The target is a phage tail assembly protein from Stenotrophomonas.

Target sequence: MLRLARTNTVHLPVELRIPTDQPNVFATGTIQCQVKILAREEIKAIQDNPVEDEEYLRKILVSVAGLGDADGKAIEGDAALEEVFNGPFFAFLQPAIIGAYFDQFGRAHVKNSKPSRGR

Starting antibody Fv, with each chain numbered sequentially: VH: QVQLVQSGAEVKKPGSSVKVSCKASGGTLRNYIDSWVRQAPGQGLEYLGWIVLLTGETKYNEKFKGRVTITADKSTSTAYMELSSLRSEDTAVYYCARDSGLLLRYGISLAYWGQGTMVTVSS VL: DVVMTQSPLSLPVTLGQPASISCRSSQSVYHFFLGNLLYWFQQRPGQSPRRLIYKASFRASGVPDRFSGSGSGTDFTLKISRVEAEDVGVYYCMQSLDFPPTFGQGTKLEIK

Here is the predicted structure of the unmutated complex.
Amino acid sequence: MLRLARTNTVHLPVELRIPTDQPNVFATGTIQCQVKILAREEIKAIQDNPVEDEEYLRKILVSVAGLGDADGKAIEGDAALEEVFNGPFFAFLQPAIIGAYFDQFGRAHVKNSKPSRGR
Amino acid sequence: QVQLVQSGAEVKKPGSSVKVSCKASGGTLRNYIDSWVRQAPGQGLEYLGWIVLLTGETKYNEKFKGRVTITADKSTSTAYMELSSLRSEDTAVYYCARDSGLLLRYGISLAYWGQGTMVTVSS
Amino acid sequence: DVVMTQSPLSLPVTLGQPASISCRSSQSVYHFFLGNLLYWFQQRPGQSPRRLIYKASFRASGVPDRFSGSGSGTDFTLKISRVEAEDVGVYYCMQSLDFPPTFGQGTKLEIK
Repeated sequence: MLRLARTNTVHLPVELRIPTDQPNVFATGTIQCQVKILAREEIKAIQDNPVEDEEYLRKILVSVAGLGDADGKAIEGDAALEEVFNGPFFAFLQPAIIGAYFDQFGRAHVKNSKPSRGR
Repeated sequence: QVQLVQSGAEVKKPGSSVKVSCKASGGTLRNYIDSWVRQAPGQGLEYLGWIVLLTGETKYNEKFKGRVTITADKSTSTAYMELSSLRSEDTAVYYCARDSGLLLRYGISLAYWGQGTMVTVSS
Repeated sequence: DVVMTQSPLSLPVTLGQPASISCRSSQSVYHFFLGNLLYWFQQRPGQSPRRLIYKASFRASGVPDRFSGSGSGTDFTLKISRVEAEDVGVYYCMQSLDFPPTFGQGTKLEIK
């Protein structure tokens, strides 16, 4: 029996490669995002009235888990969302999240085996 | 309101390399993606690759078999395209084009274009 | 690579008359959220291309309303309701759903 989630959200793993303060050293890993499954009316509205790029992310992103600060302390809840939208690594986080979403849910029947990181 | 200004025309010998620059003016409100496109004389358009200006992430058309390298200097808002092992077939006008970069490949619409740089490859 | 096929390749038109250019893709360029990732460009003689239409049907800023785009999936049309002398040039379609973005061969519009 296939069971559907009780909420309109699903988990989306997002692979990241973020530069560090060391030459040619990168922080790599996978974060877990909760993202919305949009209703048909919401999808049609997006297609009929294209919006600014960041607005797509604000429409779908519910939560982010798996981020840590430089000391390894977890960045959680609203602080994680703040990091995505306004933090110093926004240029890496935002494209990775929305790209994974569009690759996973925006393409017909055939999907990549891994989320895209802007390739 | 975005102006993309490219470096001047180049004449090159086969086997050499060329590096074309593309400098933007205007404020940066969000991440940009800069594309490179070429057009041989009397021919159509051919996509070379892109760079995300703030991160330096690139993607290349595999047709060029590693001959193309795209780099950027975000402090000057300048992108560079280098094509190596030049052949006579590489004679073309090379254009840069810019888009808002958040959507990466899905955001490539070539919204703003540079004036083009003629590269002539001859013996 | 997605193949983009334009027709006609040469389009002589009388001033003030309509013009229509077809673009077909070898596979769908449709994204479930973003719609058709299909674009039209105009290249006037001696100039860089400029974007006319984005996402198949949306007019770019500064483009006259005599230009319109339509179509879905694999079959797209650019229309000019009344051709003006300044419309002379080559028109290209492009898809950006699958990398690399690919262009049609171009349609040369001329005044006859």

All structures and binding outcomes here were computed rather than measured.

The first step combined light H31W and F58Y. H31 had hydrogen-bonded to the target's F102 backbone and rested against F102 and G106, while F58 lay against target D48 and P50. The modelled interaction got weaker. Y58 bonded to D48, but W31 lost the backbone bond, the pose shifted, and heavy Y106 left target D103. Tryptophan may have been too bulky, though neither edit was tested alone.

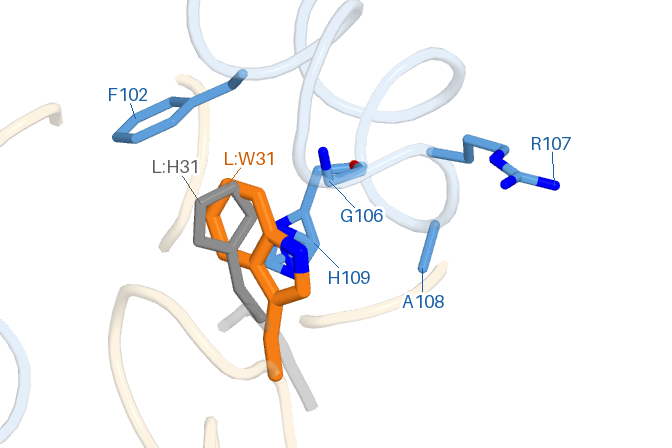
Light H31W near target F102, G106 and A108, with the old side chain gray, the new one orange and target residues blue. Each close-up shows one of several predicted models, with close polar atoms joined by dashes; the text follows the consensus of the predictions, so the two can differ.

Light F33D replaced a CDR-L1 ring nestled among target L38, I43, Y101, F102, F105 and G106. It was predicted to be severely damaging. No reliable pose emerged, but a carboxylate would probably be costly to bury in such a hydrophobic pocket.

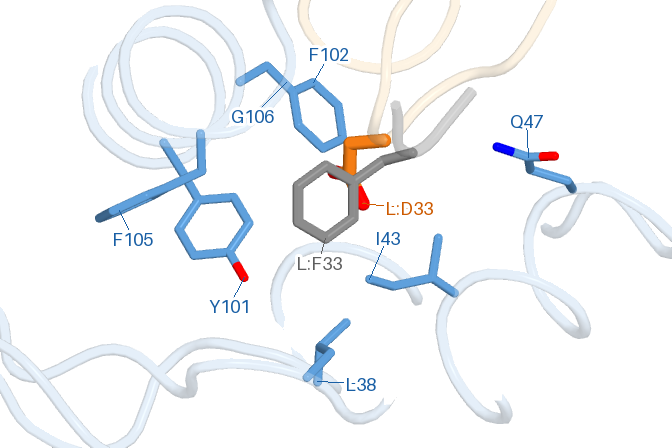
Light F33D laid onto the earlier pose, among target L38, I43, Y101, F102 and F105.

Next came heavy S100P with light F58Y, changing a serine that grazed target D53 and the ring beside target D48 and P50. Predicted binding was essentially unchanged, and neither edit was kept. Proline made no steady contact, while tyrosine exchanged packing for a hydrogen bond to the target's Q47 backbone, perhaps an even trade.

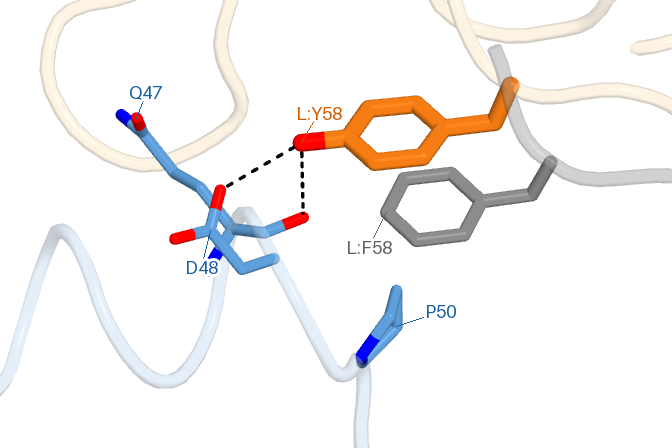
Light F58Y beside target Q47, D48 and P50.

Heavy T55L and L104M altered residues resting on target A91 and F92, and on P95, respectively. The pair was predicted to impair binding. L55 retained only F92, M104 scarcely reached P95, and heavy L54 lost target F90, suggesting that this patch needed the right shape as well as hydrophobicity.

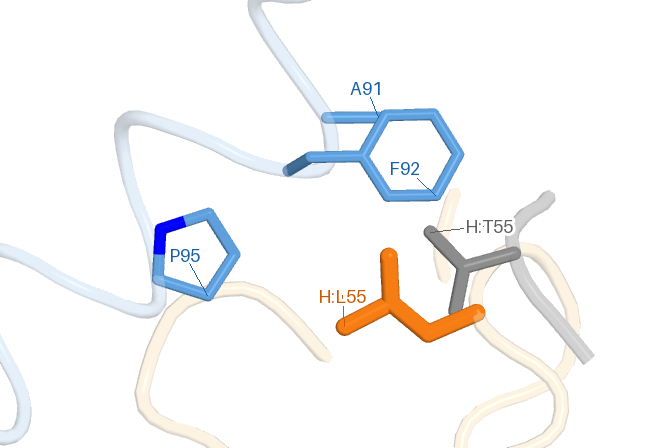
Heavy T55L beside target A91, F92 and P95.

Light F32Q changed a residue that packed against target I43 and G106 and bonded through its backbone to Q47 and G106. The modelled interaction weakened. Glutamine preserved everything except the I43 contact, so lost hydrophobic packing was the likely cost.

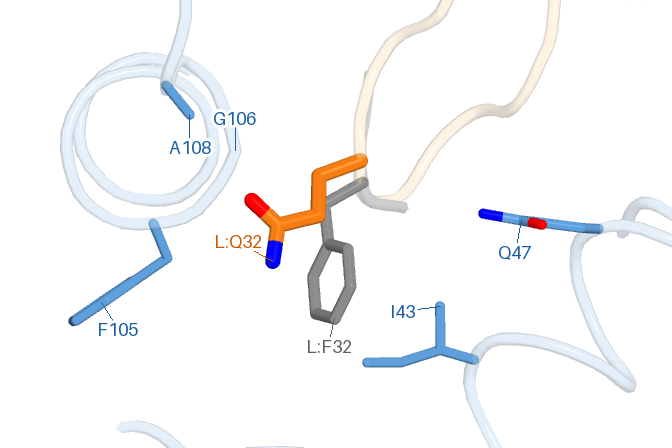
Light F32Q with target I43, Q47 and G106.

In heavy R30Y and N31R, the original arginine had formed a salt bridge with target E52, and the asparagine had brushed target A91 and P95. The edits were predicted to be tolerated, without gain, and were set aside. Y30 had no steady partner, but R31 paired with target E54, bonded to Q94 and leaned on F90, plausibly compensating.

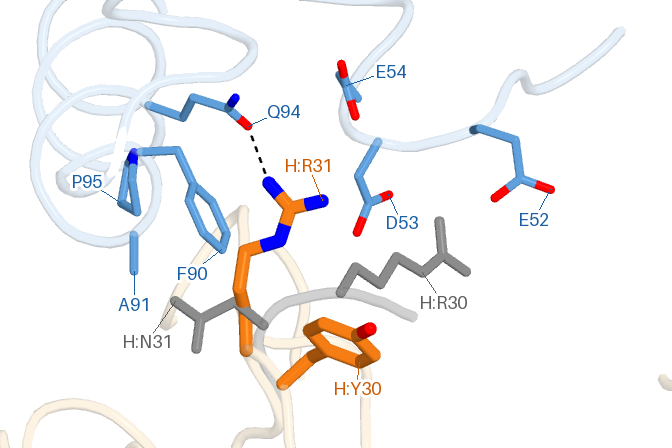
Heavy R30Y and N31R near target E52, E54, F90 and Q94.

Heavy R30Y was then paired with light Y30H, replacing the partner of target E52 and a tyrosine that packed against and bonded to target Q47. Predicted binding stayed about level, so the working design stood. Both positions largely disengaged, and heavy Y106 lost target D103 and R107. Contacts gained in the shifted pose, including a heavy L103 backbone bond to target D53, may have offset this.

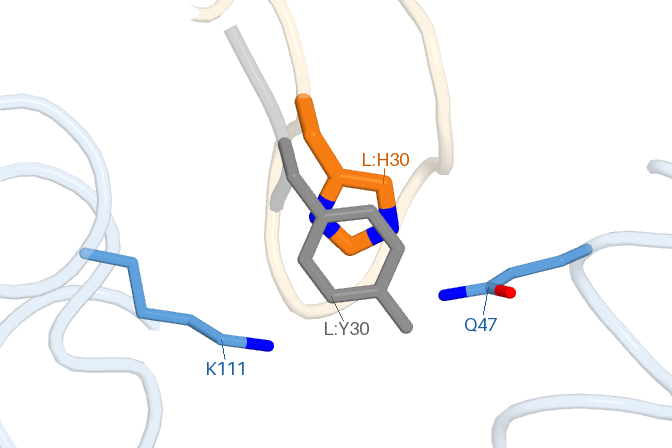
Light Y30H with target Q47 and K111.

Heavy L102Y and L103K changed CDR-H3, where L102 touched target D53, E54, Q94 and P95, and L103 touched target D53, I98 and F102. The pair was predicted to be tolerated but was not retained. Both new residues only skimmed the acidic stretch around D53. Lysine's attraction to those acids might have balanced the lost packing.

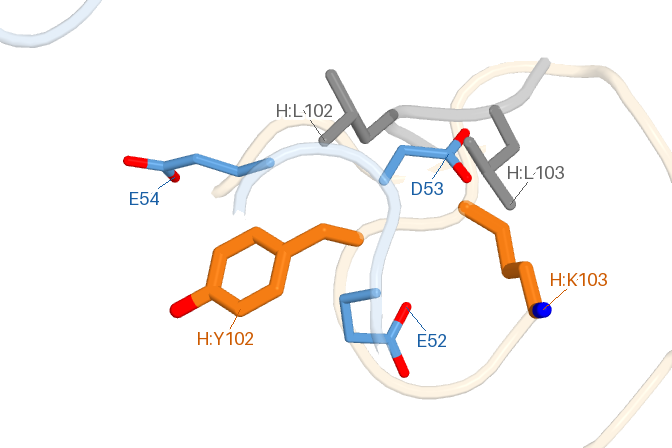
Heavy L102Y and L103K near target E52, D53 and E54, with the old binder laid onto the new pose.

Another step joined heavy G101K, at a glycine just reaching target D53, with light H31Y, at the histidine against target F102 and G106. The modelled interaction became much weaker. Y31 kept the bond to the F102 backbone and K101 met target E52, but the pose moved, pulling heavy L102 off D53 and P95, and heavy L103 off F102. Added bulk at either site could have displaced the loop.

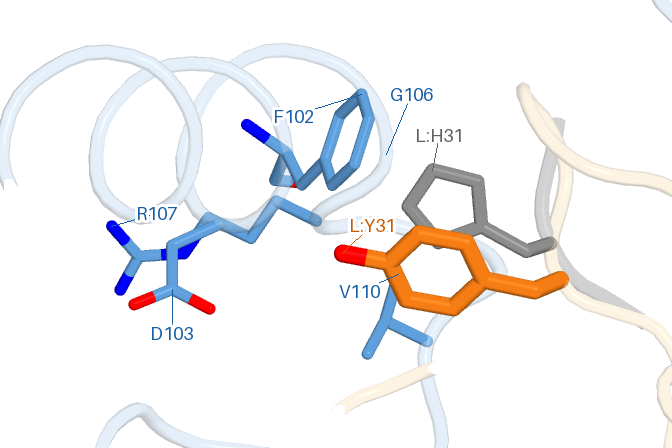
Light H31Y near target F102, G106 and V110.

Heavy L102N and L103K again replaced the leucines spanning target D53, E54, Q94, P95, I98 and F102. There was little predicted effect, and the leucines stayed. The polar replacements made only glancing contact around E52 to E54, suggesting that the leucines contributed less than their packing implied.

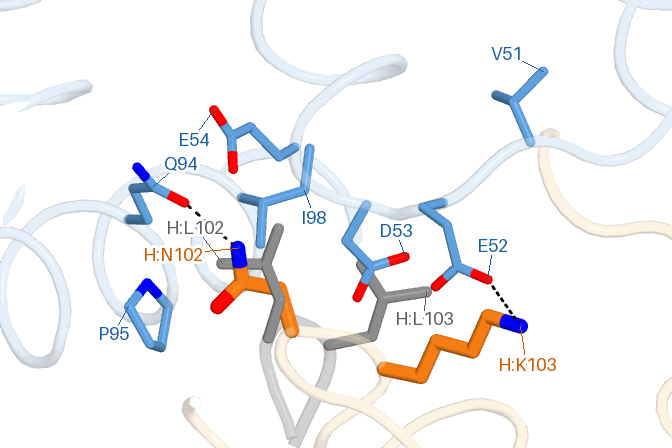
Heavy L102N and L103K with target E52, D53, E54, Q94 and I98.

Heavy S100N and light F58H revisited the serine near target D53 and the ring on target D48 and P50. This was predicted to improve binding, and both edits entered the working design. N100 packed against D53 and bonded to target E54, which also gained a salt bridge from heavy R30. H58 kept the ring's packing and added a bond to the target's Q47 backbone. Either edit could have helped by supplying a donor to this oxygen-rich surface.

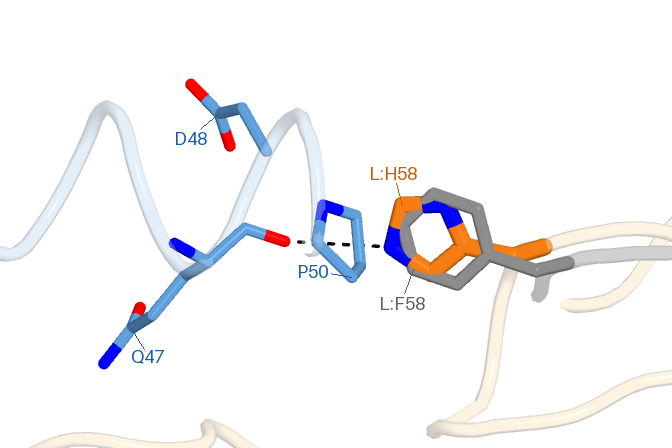
Light F58H beside target Q47, D48 and P50.

Heavy L102K came with light F33S. The leucine now contacted target D53, E54, Q94, P95 and I98, and the phenylalanine target L38, Y101 and F102. The modelled interaction held about steady, and neither edit was adopted. K102 only grazed D53, while S33 touched F102 and bonded to the target's F105 backbone. In this setting the ring was dispensable, hinting that aspartate's charge had been the earlier problem.

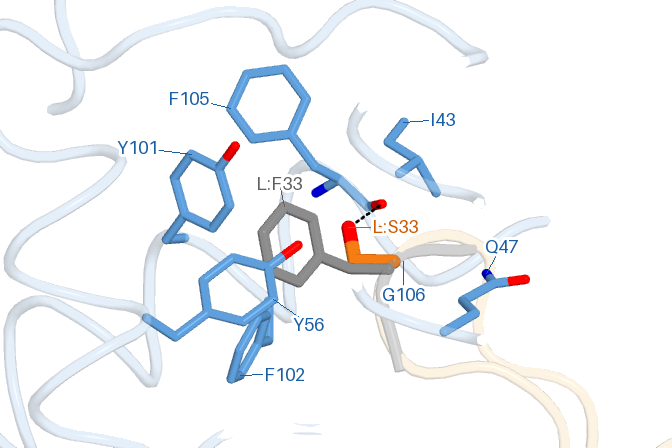
Light F33S among target Y101, F102 and F105.

Heavy R105L removed an arginine that formed a salt bridge with target D103 but also sat near target R107. It was predicted to be neutral and was not carried forward. Leucine found no steady contact, so losing an attraction and a repulsion together may have cancelled out.

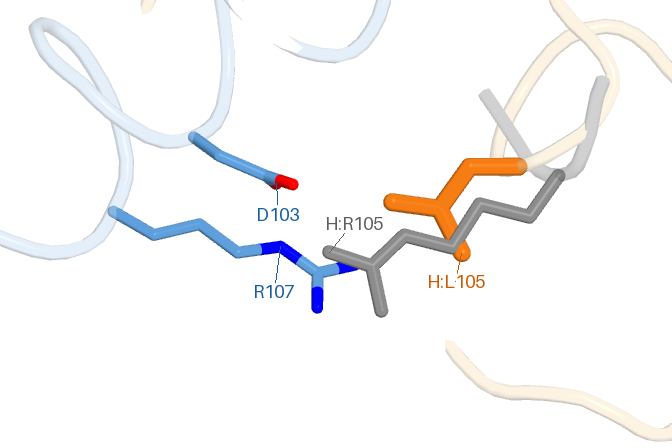
Heavy R105L near target D103 and R107.

Heavy L103A shortened a side chain lying against target D53, Y56, I98 and F102. The modelled interaction got stronger, and alanine joined the working design. It still touched F102 and now bonded to D53 through its backbone, while heavy N31 engaged target A91. Some contacts were lost, including heavy R30's bridge to E54, but the smaller residue probably let the main chain settle against D53.

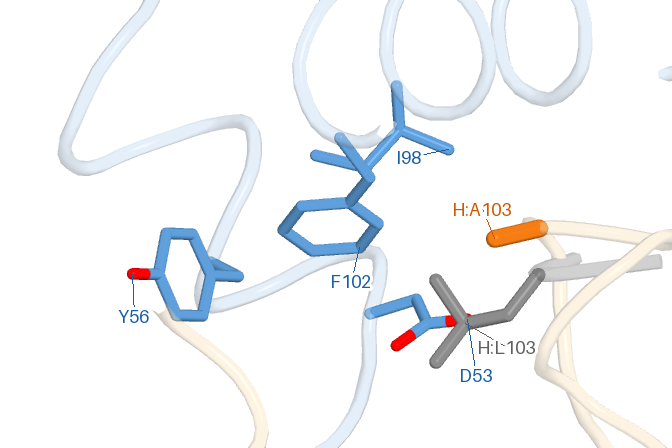
Heavy L103A with target D53, Y56, I98 and F102.

Heavy L102I and G107S followed. The leucine packed against target D53, E54 and Q94, with a backbone bond to D53, whereas the glycine had no steady contact. The pair was predicted to be advantageous and was kept. I102 preserved the bond and traded E54 for target I98, and S107 added its own hydrogen bond to D53. Better hydrophobic fit, fuller bonding of the carboxylate, or both could explain the gain.

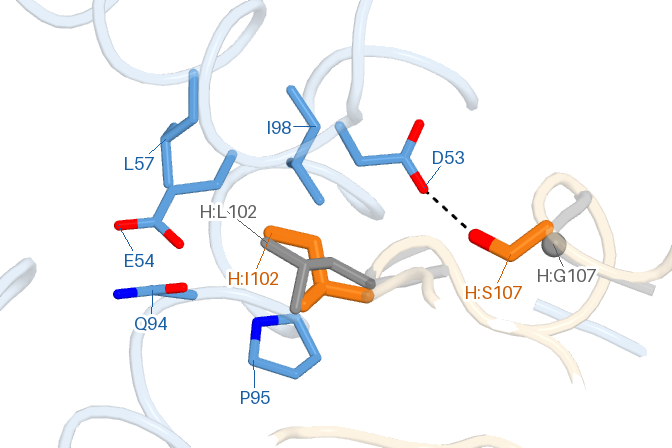
Heavy L102I and G107S near target D53, E54, Q94 and I98.

Light L34W and H58A changed a leucine on target F102 and the histidine contacting target Q47, D48 and P50. They were predicted to impair binding greatly and were dropped. W34 reached target Y56 as well, but A58 retained only P50, and in the shifted pose heavy I102 and A103 lost their backbone bonds to D53. Crowding by tryptophan and loss of the histidine's bond may both have contributed.

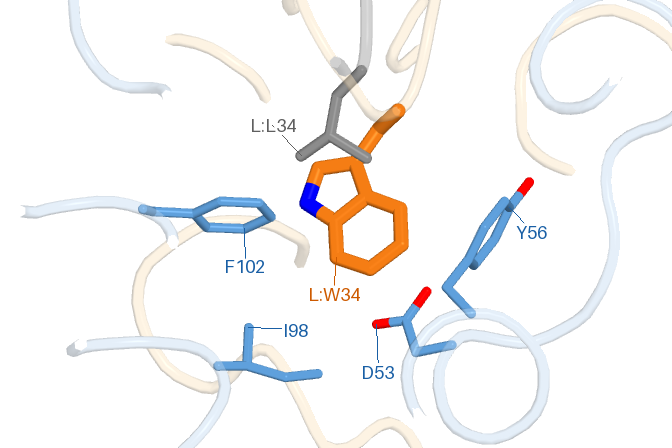
Light L34W near target D53, Y56 and F102.

Heavy R30K and A103R replaced an arginine by then only brushing target E52 and the alanine against target D53 and F102. The modelled interaction got far weaker, and the working design stood. K30 made no steady contact. R103 formed a salt bridge with D53 and reached I98, yet D53 lost its bonds to that residue's backbone and to heavy S107. Since earlier pairs had tolerated replacing heavy R30, disruption around D53 seemed the likelier cause.

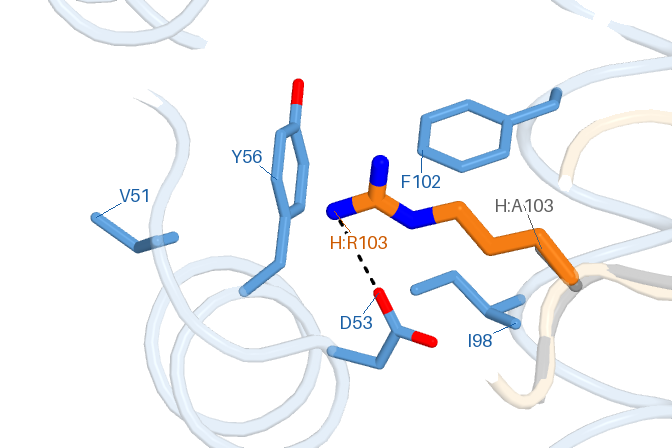
Heavy A103R among target D53, Y56, I98 and F102.

The best design carried heavy S100N, L102I, L103A and G107S with light F58H, and was predicted to bind far better than the starting antibody.

Final sequence: VH: QVQLVQSGAEVKKPGSSVKVSCKASGGTLRNYIDSWVRQAPGQGLEYLGWIVLLTGETKYNEKFKGRVTITADKSTSTAYMELSSLRSEDTAVYYCARDNGIALRYSISLAYWGQGTMVTVSS VL: DVVMTQSPLSLPVTLGQPASISCRSSQSVYHFFLGNLLYWFQQRPGQSPRRLIYKASHRASGVPDRFSGSGSGTDFTLKISRVEAEDVGVYYCMQSLDFPPTFGQGTKLEIK

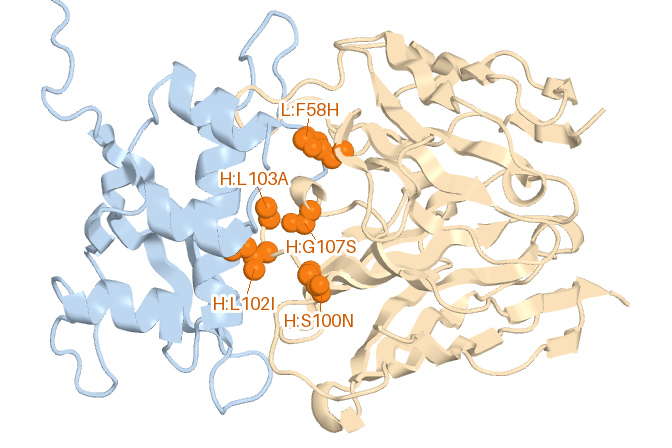
The final complex, with the target pale blue, the binder pale orange and side chains that differ from the start as orange spheres.

Overall, the predictions favored a CDR-H3 that held target D53 through hydrogen bonds, from the backbones of heavy 102 and 103 and a serine at heavy 107. Alanine was preferred at heavy 103, the only gain traced to a single edit. Isoleucine at heavy 102 and asparagine at heavy 100 each belonged to a favorable pair, as did histidine at light 58, which combined packing on target D48 and P50 with a bond to Q47.

Around target F102 and G106, they favored keeping histidine at light 31, phenylalanine at light 32, an uncharged residue at light 33 and leucine at light 34. Heavy T55 and L104 suited the target's A91 to P95 patch, while heavy 30, 102 and 105 were more forgiving. The predictions argued against an acid at light 33, against the combinations that added bulk at light 31, light 34 or heavy 101, and against gaining a salt bridge to D53 at the expense of its hydrogen bonds.